Scientist: The target is bacterial xanthine dehydrogenase: MKIPISFMLNGEKVEVEVPVQRTLLDLIRNEFRLTGAKKGCNEGDCGACTILMNGKPVSSCMMLAVDVDGQEILTIEGLKKENGELHPIQKAFVEIGAIQCGFCTPGMILTAKSLLDEKLDITEGEVREAISGNLCRCTGYEKIVKAILEASEYLKEKGV

The starting minibinder is: NRARDMRIILDLRMALAEFMEAGNASPAEKARYREVFREMARLQRKYGMALSKFFRMVWRELQ

The predicted pose of the binder on its target:
């Protein structure tokens, strides 16, 4: 059984018919060829599949495609639409060296975007709480936390 | 915990999607699927999740 859905994907309205059992992660990766969200544990534990729905982190492997009807979805591919350059958060991750294997990175960056969109005056504790749902096996988290704090300062300098 | 509840919600949603796909549930089976739907809705309310258009259709079919 397929039903039509319509939603905003990375700032563009899309219309698609989806099987009622298709996961959101498989929709994004296979139908839209947006492979930044990773299929990690596929059980909602690791956060590698994190995308933003209406500005909030969700585990796309644990959601159905039918659940995005009428919603806004942001994947990592949509983040750099400003002037075609890297988003300040992505730039901070690169500059601090918070990227090693890159598997956890899209989820971490999107989680950070959701946090920093709410407020720029953040503490290390708030950062660690926000990313607690995103596992990283390569970095040990210190550089990720530093990159997010640096991104907050960079965003303050840009004036919002 | 939240991760476990999300897995349960997904499993309940998948079962309801199978009910709709098959289209041949008996009255006794529909009664069982109504309980599945109520549990899904209870868990979704816990996390502030609204029913999508498809799951509103499922509820109508279960009546």
């Amino acid at each position: 059984m397929k039903i039509p859905i319509s939603f905003m994907l990375n700032g563009e309205k899309v219309e698609v018919e989806v099987p009622v059992q298709r996961t959101l992660l498989d929709l994004i990766r296979n139908e839209f060829r947006l492979t930044g969200a990773k299929k990690g544990c596929n059980e909602g534990d690791c956060g590698a599949c994190t995308i933003l729905m209406n500005g909030k982190p969700v585990s796309s492997c644990m959601m159905l495609a039918v659940d995005v009807d009428g919603q806004e979805i942001l994947t990592i591919e949509g983040l750099k639409k400003e002037n075609g350059e890297l988003h300040p958060i992505q730039k901070a991750f690169v500059e601090i060296g918070a990227i090693q294997c890159g598997f956890c990175t899209p989820g971490m960056i999107l989680t950070a975007k959701s946090l920093l969109d709410e407020k720029l005056d953040i503490t290390e504790g708030e950062v660690r709480e926000a990313i607690s749902g995103n596992l990283c096996r390569c970095t040990g988290y210190e550089k990720i936390v530093k990159a997010i704090l640096e991104a907050s300062e960079y965003l303050k300098e840009k004036g919002v | 915990n939240r991760a476990r509840d999300m897995r349960i919600i997904l499993d309940l949603r998948m079962a309801l999607a199978e009910f709709m796909e098959a289209g041949n549930a008996s009255p006794a089976e529909k009664a069982r699927y109504r309980e599945v739907f109520r549990e899904m809705a209870r868990l979704q309310r816990k996390y502030g999740m609204a029913l999508s258009k498809f799951f509103r259709m499922v509820w109508r079919e279960l009546q």

All structures and binding outcomes here are computational estimates, and none has been measured.

The first candidate is R7→D/F54→I. Binder R7 forms a salt bridge with target D45, hydrogen-bonds to the E43 backbone and rests against E43 and M62. Binder F54 nestles among target I3, V20 and V66. Is the pair predicted to be affinity-enhancing, affinity-reducing or affinity-neutral?

Colleague: Affinity-reducing, with no reliable bound arrangement predicted. Aspartate probably repels the target's acidic loop, and isoleucine may cover the hydrophobic patch less fully than a ring. Either edit could be responsible.

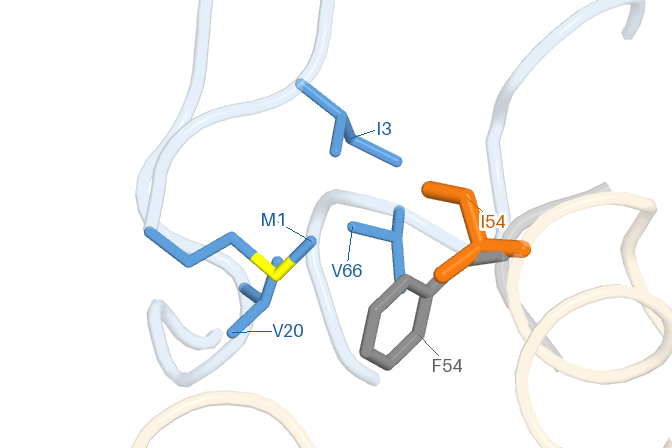
Binder edit F54→I, overlaid on the earlier design's pose, with the old side chain gray, the new one orange and target M1, I3, V20 and V66 blue. Here and below, any dashes link polar atoms that lie close in one sampled model; the description keeps to bonds found in a majority of the models.

Scientist: R7→E/E21→A changes that same arginine, plus binder E21, which lies against target M1 and hydrogen-bonds to its backbone. Does this candidate outperform the working design in predicted binding?

Colleague: No, it underperforms, and its placement is uncertain. Glutamate would put negative charge beside target E43 and D45, while alanine has no side-chain group to bond with target M1. Both ends of the binder's first helix may loosen.

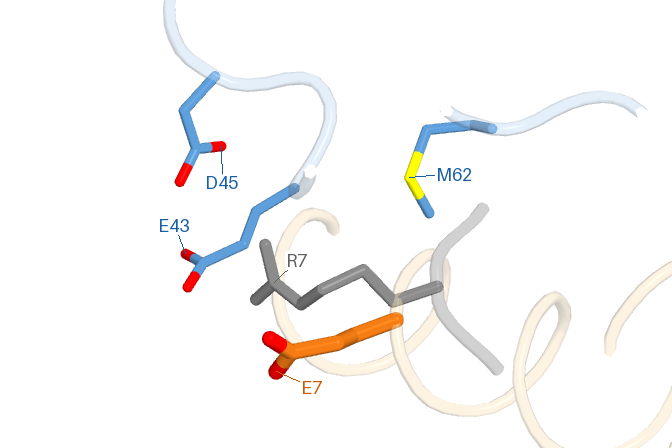
Binder edit R7→E beside target E43, D45 and M62.

Scientist: Along that helix, binder R13 makes a salt bridge with target D67, and binder E18 only grazes target Q21. Does R13→N/E18→D help or hurt?

Colleague: It hurts predicted binding, and no dependable complex emerges. Asparagine is short and neutral, so losing the salt bridge is a plausible cause, though the shortening at binder position 18 could also contribute.

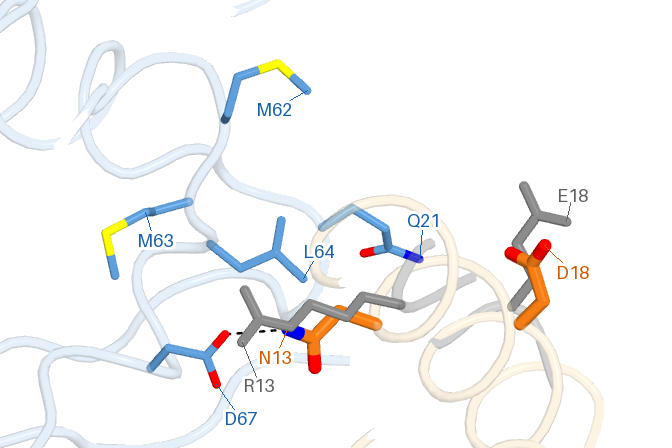
Binder edits R13→N/E18→D with target Q21, M62, M63, L64 and D67.

Scientist: Binder A17 sits against target V20 and Q21, next to the lightly engaged binder E18. Is predicted binding enhanced by A17→M/E18→R?

Colleague: No, diminished, and the new contacts cannot be assigned. Alanine lets a helix approach a surface closely, so methionine may crowd this spot. The neighbouring charge reversal is another possible cause.

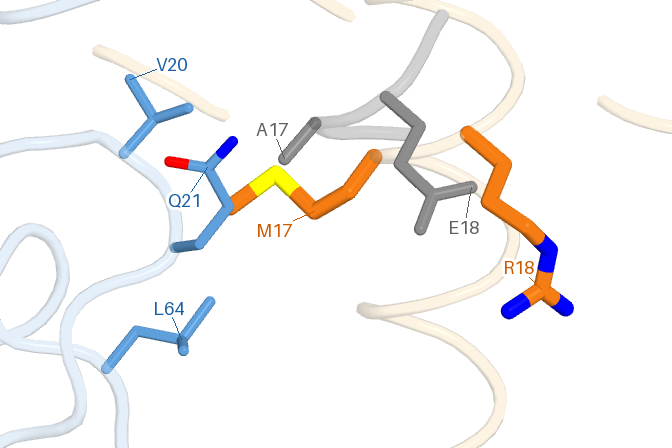
Binder edits A17→M/E18→R facing target V20, Q21 and L64.

Scientist: E21→D shortens the binder side chain that holds target M1. Will it let the binder engage the target more strongly?

Colleague: No, about as strongly in the predictions, so the edit is not kept. Aspartate still touches target M1 and hydrogen-bonds to its backbone. Apparently the carboxylate can do the same job with slightly less reach.

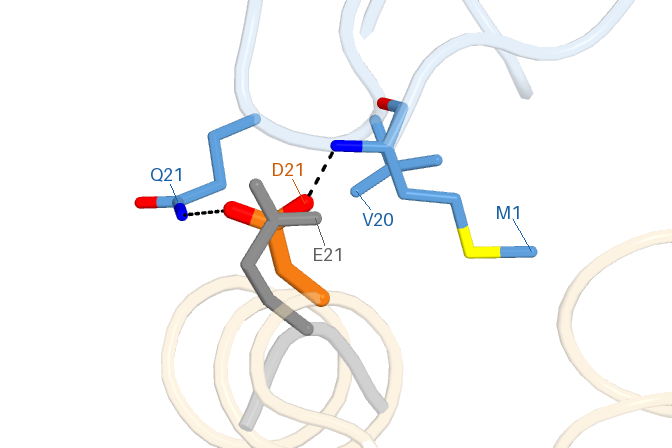
Binder edit E21→D near target M1, V20 and Q21.

Scientist: R7→L changes only the arginine that meets target E43, D45 and M62. How would you categorise its effect on affinity?

Colleague: As affinity-reducing, by computation, with no trustworthy docking position. Leucine offers hydrophobic surface but cannot make a salt bridge or a side-chain hydrogen bond. Since it introduces no negative charge, the loss suggests that arginine's own interactions with the acidic loop matter.

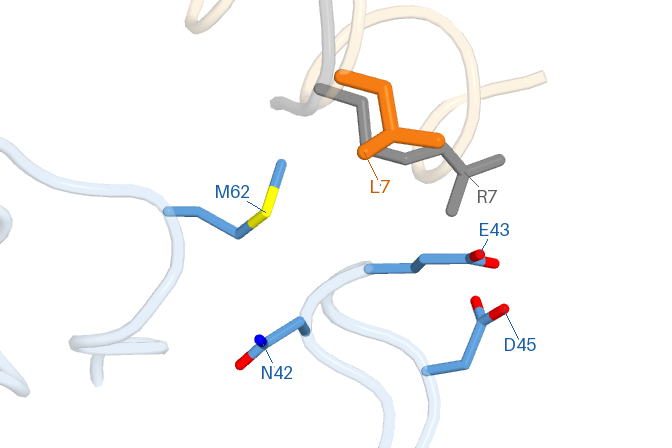
Binder edit R7→L with target N42, E43, D45 and M62.

Scientist: Binder L10 rests on target M62 and L64, and binder R13 pairs with target D67. Is L10→K/R13→S expected to outperform the working design at binding?

Colleague: No, they perform alike, and the working design stays. The lysine still meets target M62 and L64, probably through its hydrocarbon stem, and the serine hydrogen-bonds to target D67.

The binder also shifts. Its E21 now touches target V20, its Q44 hydrogen-bonds to target D67, and its M49 meets target M53. In exchange, its R7 stops nestling against target E43, its M20 leaves target M1, and its E21 loses the bond to that residue's backbone. These gains and losses may roughly cancel.

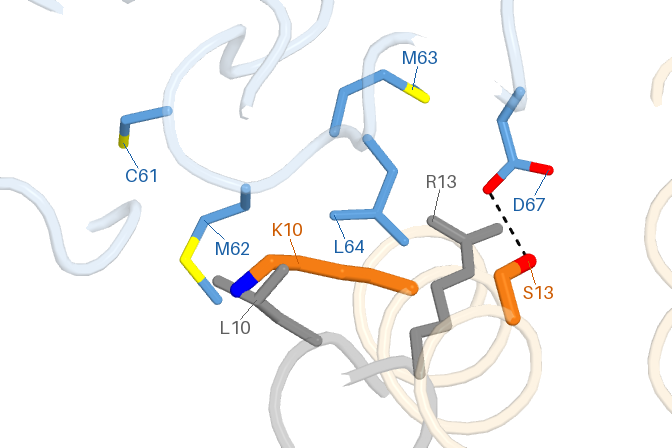
Binder edits L10→K/R13→S beside target C61, M62, M63, L64 and D67.

Scientist: E21→Y puts an aromatic ring where the binder's glutamate bonds to target M1. Does it enhance binding?

Colleague: No, predicted binding is diminished, and the binder finds no convincing placement. Since aspartate is tolerated here, the site seems to suit a carboxylate. Tyrosine can hydrogen-bond, but its bulky ring may put the hydroxyl out of position.

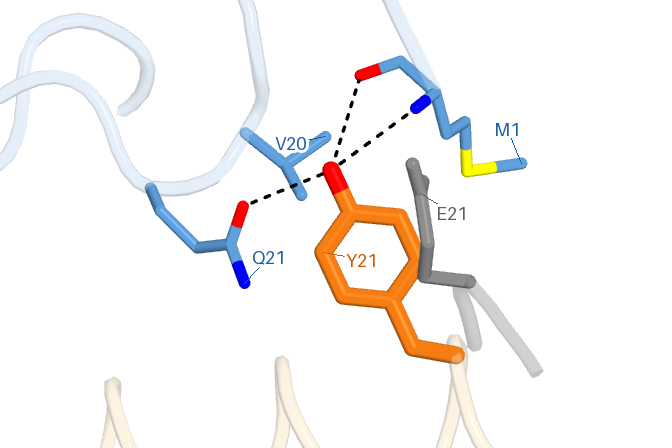
Binder edit E21→Y with target M1, V20 and Q21.

Scientist: Binder M20 also leans on target M1. Does M20→N help or hurt in the predictions?

Colleague: It hurts, leaving the bound geometry unresolved. Two flexible methionines can make a snug hydrophobic contact, which the shorter, polar asparagine probably cannot reproduce.

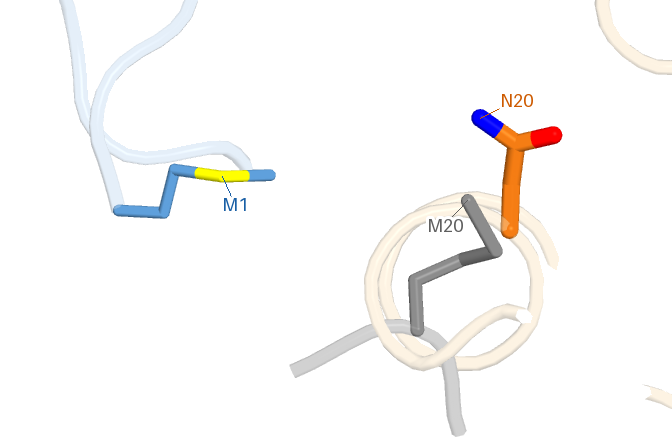
Binder edit M20→N next to target M1.

Scientist: R13→I/E21→V replaces the binder's partners for target D67 and the target M1 backbone. Will the binder engage more strongly?

Colleague: No, less strongly, as modelled, and there is no reliable structure to inspect. These branched hydrocarbon side chains can supply neither the salt bridge nor the hydrogen bond. That likely explains the decline, although each edit's share is unknown.

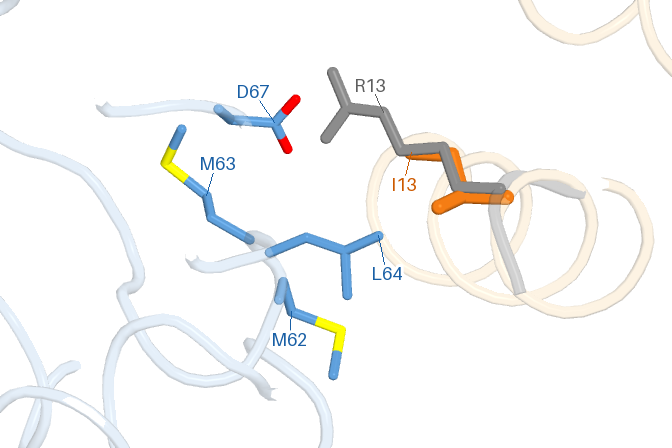
Binder edit R13→I, overlaid on the earlier design's pose, with target M62, M63, L64 and D67.

Scientist: Binder E18 brushes target Q21, while binder F55, in the third helix, lies against target L64. Is E18→N/F55→Q predicted to be affinity-enhancing, affinity-reducing or affinity-neutral?

Colleague: Affinity-enhancing, by a large margin, and this becomes the working design. Binder N18 hydrogen-bonds to target Q21, while binder Q55 just reaches target D67. Binder S52 also settles against target D67, and binder K53 loses its salt bridge with target D69.

An amide can both donate and accept hydrogen bonds, which may make asparagine a good partner for the target's glutamine. Removing the phenyl ring may also let the neighbouring binder loop sit closer. The edits come together, so neither can take the credit alone.

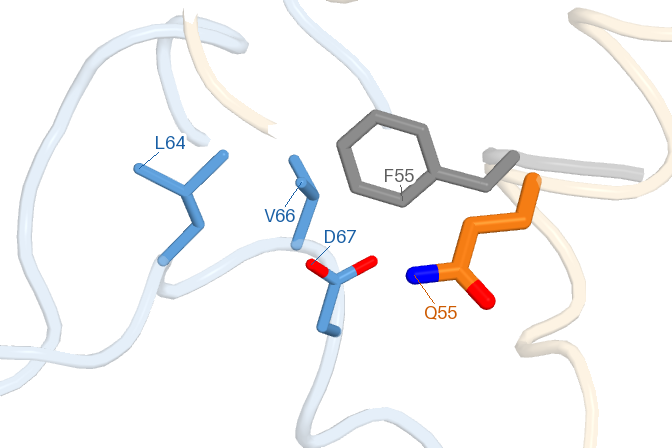
Binder edit F55→Q near target L64, V66 and D67.

Scientist: Binder I9, in the first helix, has no consistent contact with the target. Does I9→L outperform the new working design at binding?

Colleague: Yes, it is predicted to, and the edit is carried forward. Leucine makes no consistent target contact either, though binder Q55 now sits more firmly against target D67. The contacts at position 9 do not explain the gain. Leucine generally favours helices more than isoleucine does, so an indirect effect is possible.

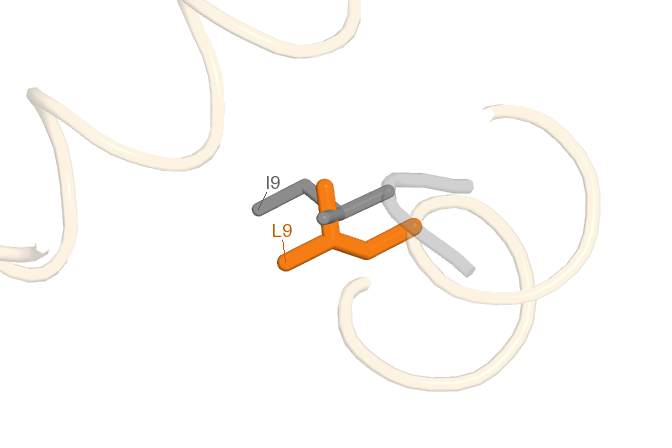
Binder edit I9→L, with no target residue close enough to draw.

Scientist: Binder K53 now only skims target P4 and D69. Does K53→Y help or hurt?

Colleague: Neither, in predicted binding, so lysine stays. Tyrosine keeps just a faint contact with target D69. Trading one marginal contact for another presumably changes little, despite the larger ring.

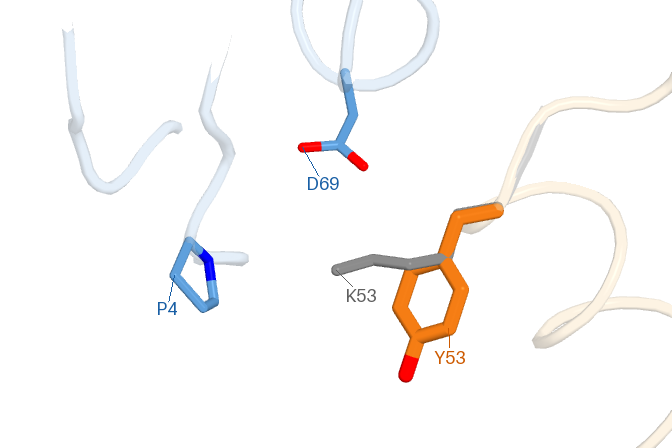
Binder edit K53→Y beside target P4 and D69.

Scientist: Binder A3 lightly touches target E43, G44 and D45, and binder M14 lies against target Q21 and L64. Is binding enhanced by A3→L/M14→D?

Colleague: No, it is predicted to be greatly diminished, with no credible bound arrangement. Aspartate would replace a hydrophobic contact with a charge that is costly to shield from water. Leucine might also crowd the target's acidic loop, and this candidate cannot separate the two effects.

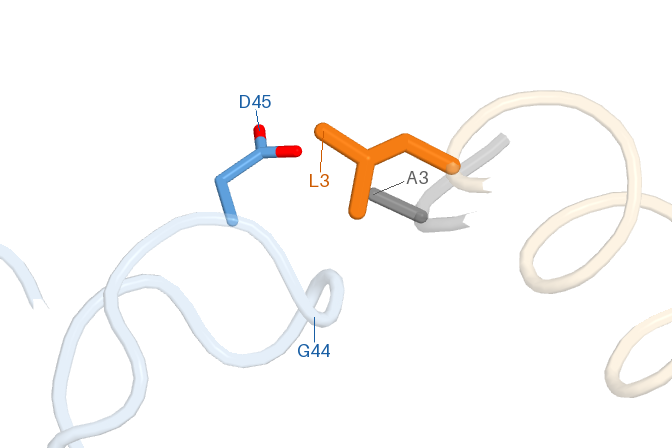
Binder edit A3→L near target G44 and D45.

Scientist: E21→D/F54→V shortens both the binder's link to target M1 and the residue covering target I3, V20 and V66. Is the binder expected to engage more strongly?

Colleague: No, less strongly. The aspartate keeps its contact and backbone bond with target M1, touches target V20 and hydrogen-bonds to target Q21. The valine, however, reaches only target V66. Because E21→D alone is neutral in the starting design, lost coverage of target I3 and V20 is the likelier cause.

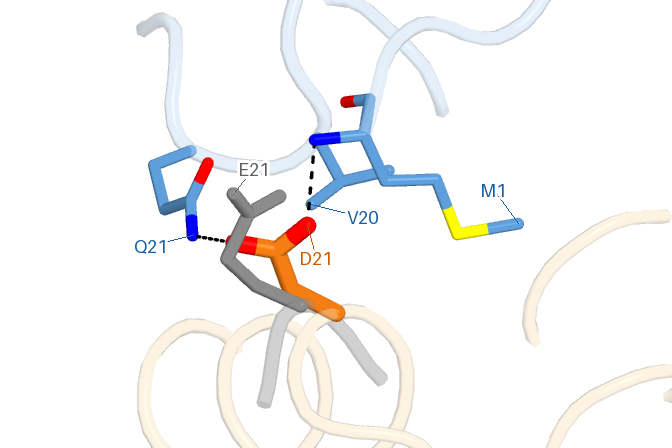
Binder edit E21→D alongside target M1, V20 and Q21.

Scientist: Binder M6 rests on target M62, and binder L10 spans target M62 and L64. Which category does M6→R/L10→V fall into?

Colleague: Affinity-reducing, according to the predictions. The arginine hardly reaches target M62, and the valine keeps target M62 but loses L64. Elsewhere, binder R7 loses its packing and backbone bond with target E43, and binder R13 loses its salt bridge with target D67. Thinner hydrophobic packing may unsettle the polar contacts on either side, though neither edit is isolated.

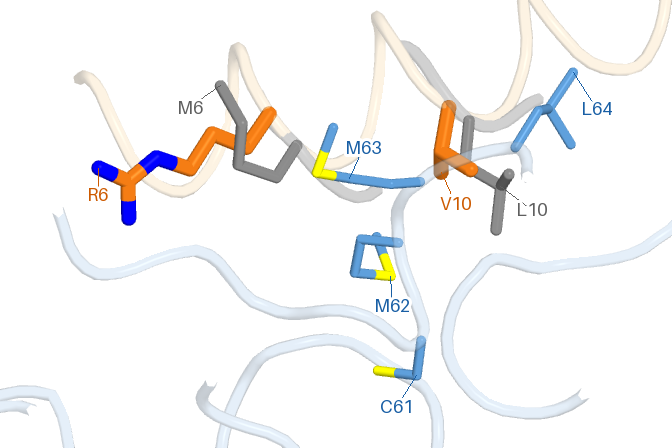
Binder edits M6→R/L10→V with target C61, M62, M63 and L64.

Scientist: L10→F/K53→R changes that same leucine over target M62 and L64, plus the lysine that skims target P4 and D69. Does this candidate outperform the working design?

Colleague: Yes, it outperforms in predicted binding, and both edits are kept. Binder F10 retains target M62 and L64 and extends to T23 and M63. Binder R53 hydrogen-bonds to the backbone of target P4 and forms a salt bridge with target D69. The ring probably fills the surface more fully, while arginine's broad charged tip can reach both partners. Either or both could supply the gain.

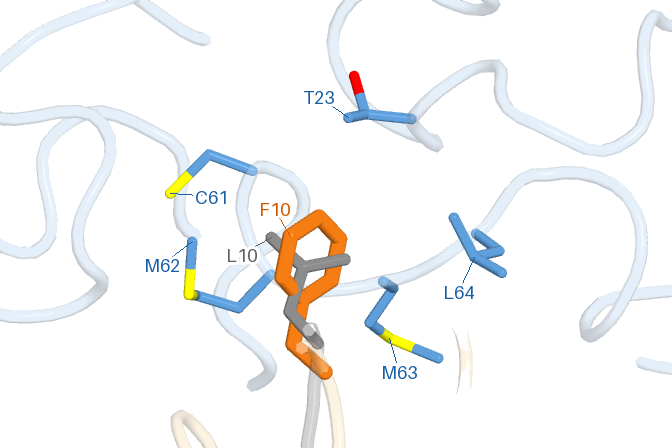
Binder edit L10→F against target T23, C61, M62, M63 and L64.

Scientist: Which design ranks best overall?

Colleague: The one carrying I9→L/L10→F/E18→N/K53→R/F55→Q. It ranks far above the start in predicted binding, and its interface is modelled with confidence. Its sequence is: NRARDMRILFDLRMALANFMEAGNASPAEKARYREVFREMARLQRKYGMALSRFQRMVWRELQ

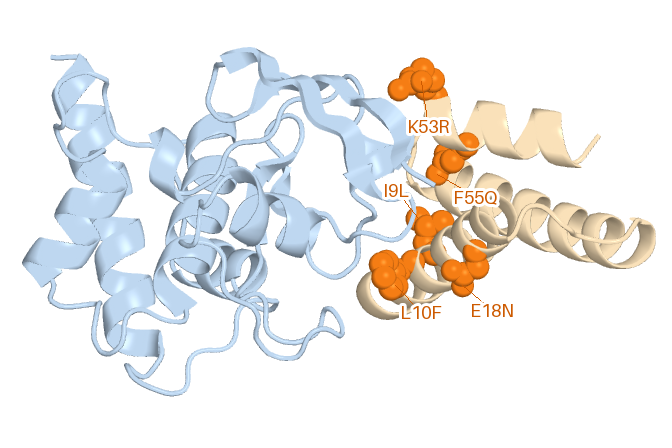
The whole final complex, with the target pale blue, the binder pale orange and side chains that differ from the start as orange spheres.

Scientist: What does this target want from a binder?

Colleague: The predictions favour broad hydrophobic contacts bordered by well-matched polar ones. Binder F10 covers target T23, M62, M63 and L64, and binder F54 covers target I3, V20 and V66, so aromatic rings suit both sites. Binder M14 lies against target Q21 and L64, binder M20 meets target M1, and the small binder A17 fits beside target V20.

Around these, the favoured design has arginines at binder positions 7, 13 and 53, facing target D45, D67 and D69 respectively. It has an amide at binder 18 for target Q21 and a carboxylate at binder 21 for the target M1 backbone. Binder S52 and Q55 add neutral polar contacts with target D67, and leucine is preferred at binder 9, off the interface.

The predictions argue most directly against losing the binder's arginine at 7, putting a short polar residue at 20 or placing a bulky ring at 21. Paired edits also suggest avoiding smaller branched side chains at binder 10 and 54, charge at 6 and 14, and bulk at 17. Binder R13 is best retained, since its replacement breaks even only in a candidate that shifts and finds other hydrogen bonds to target D67.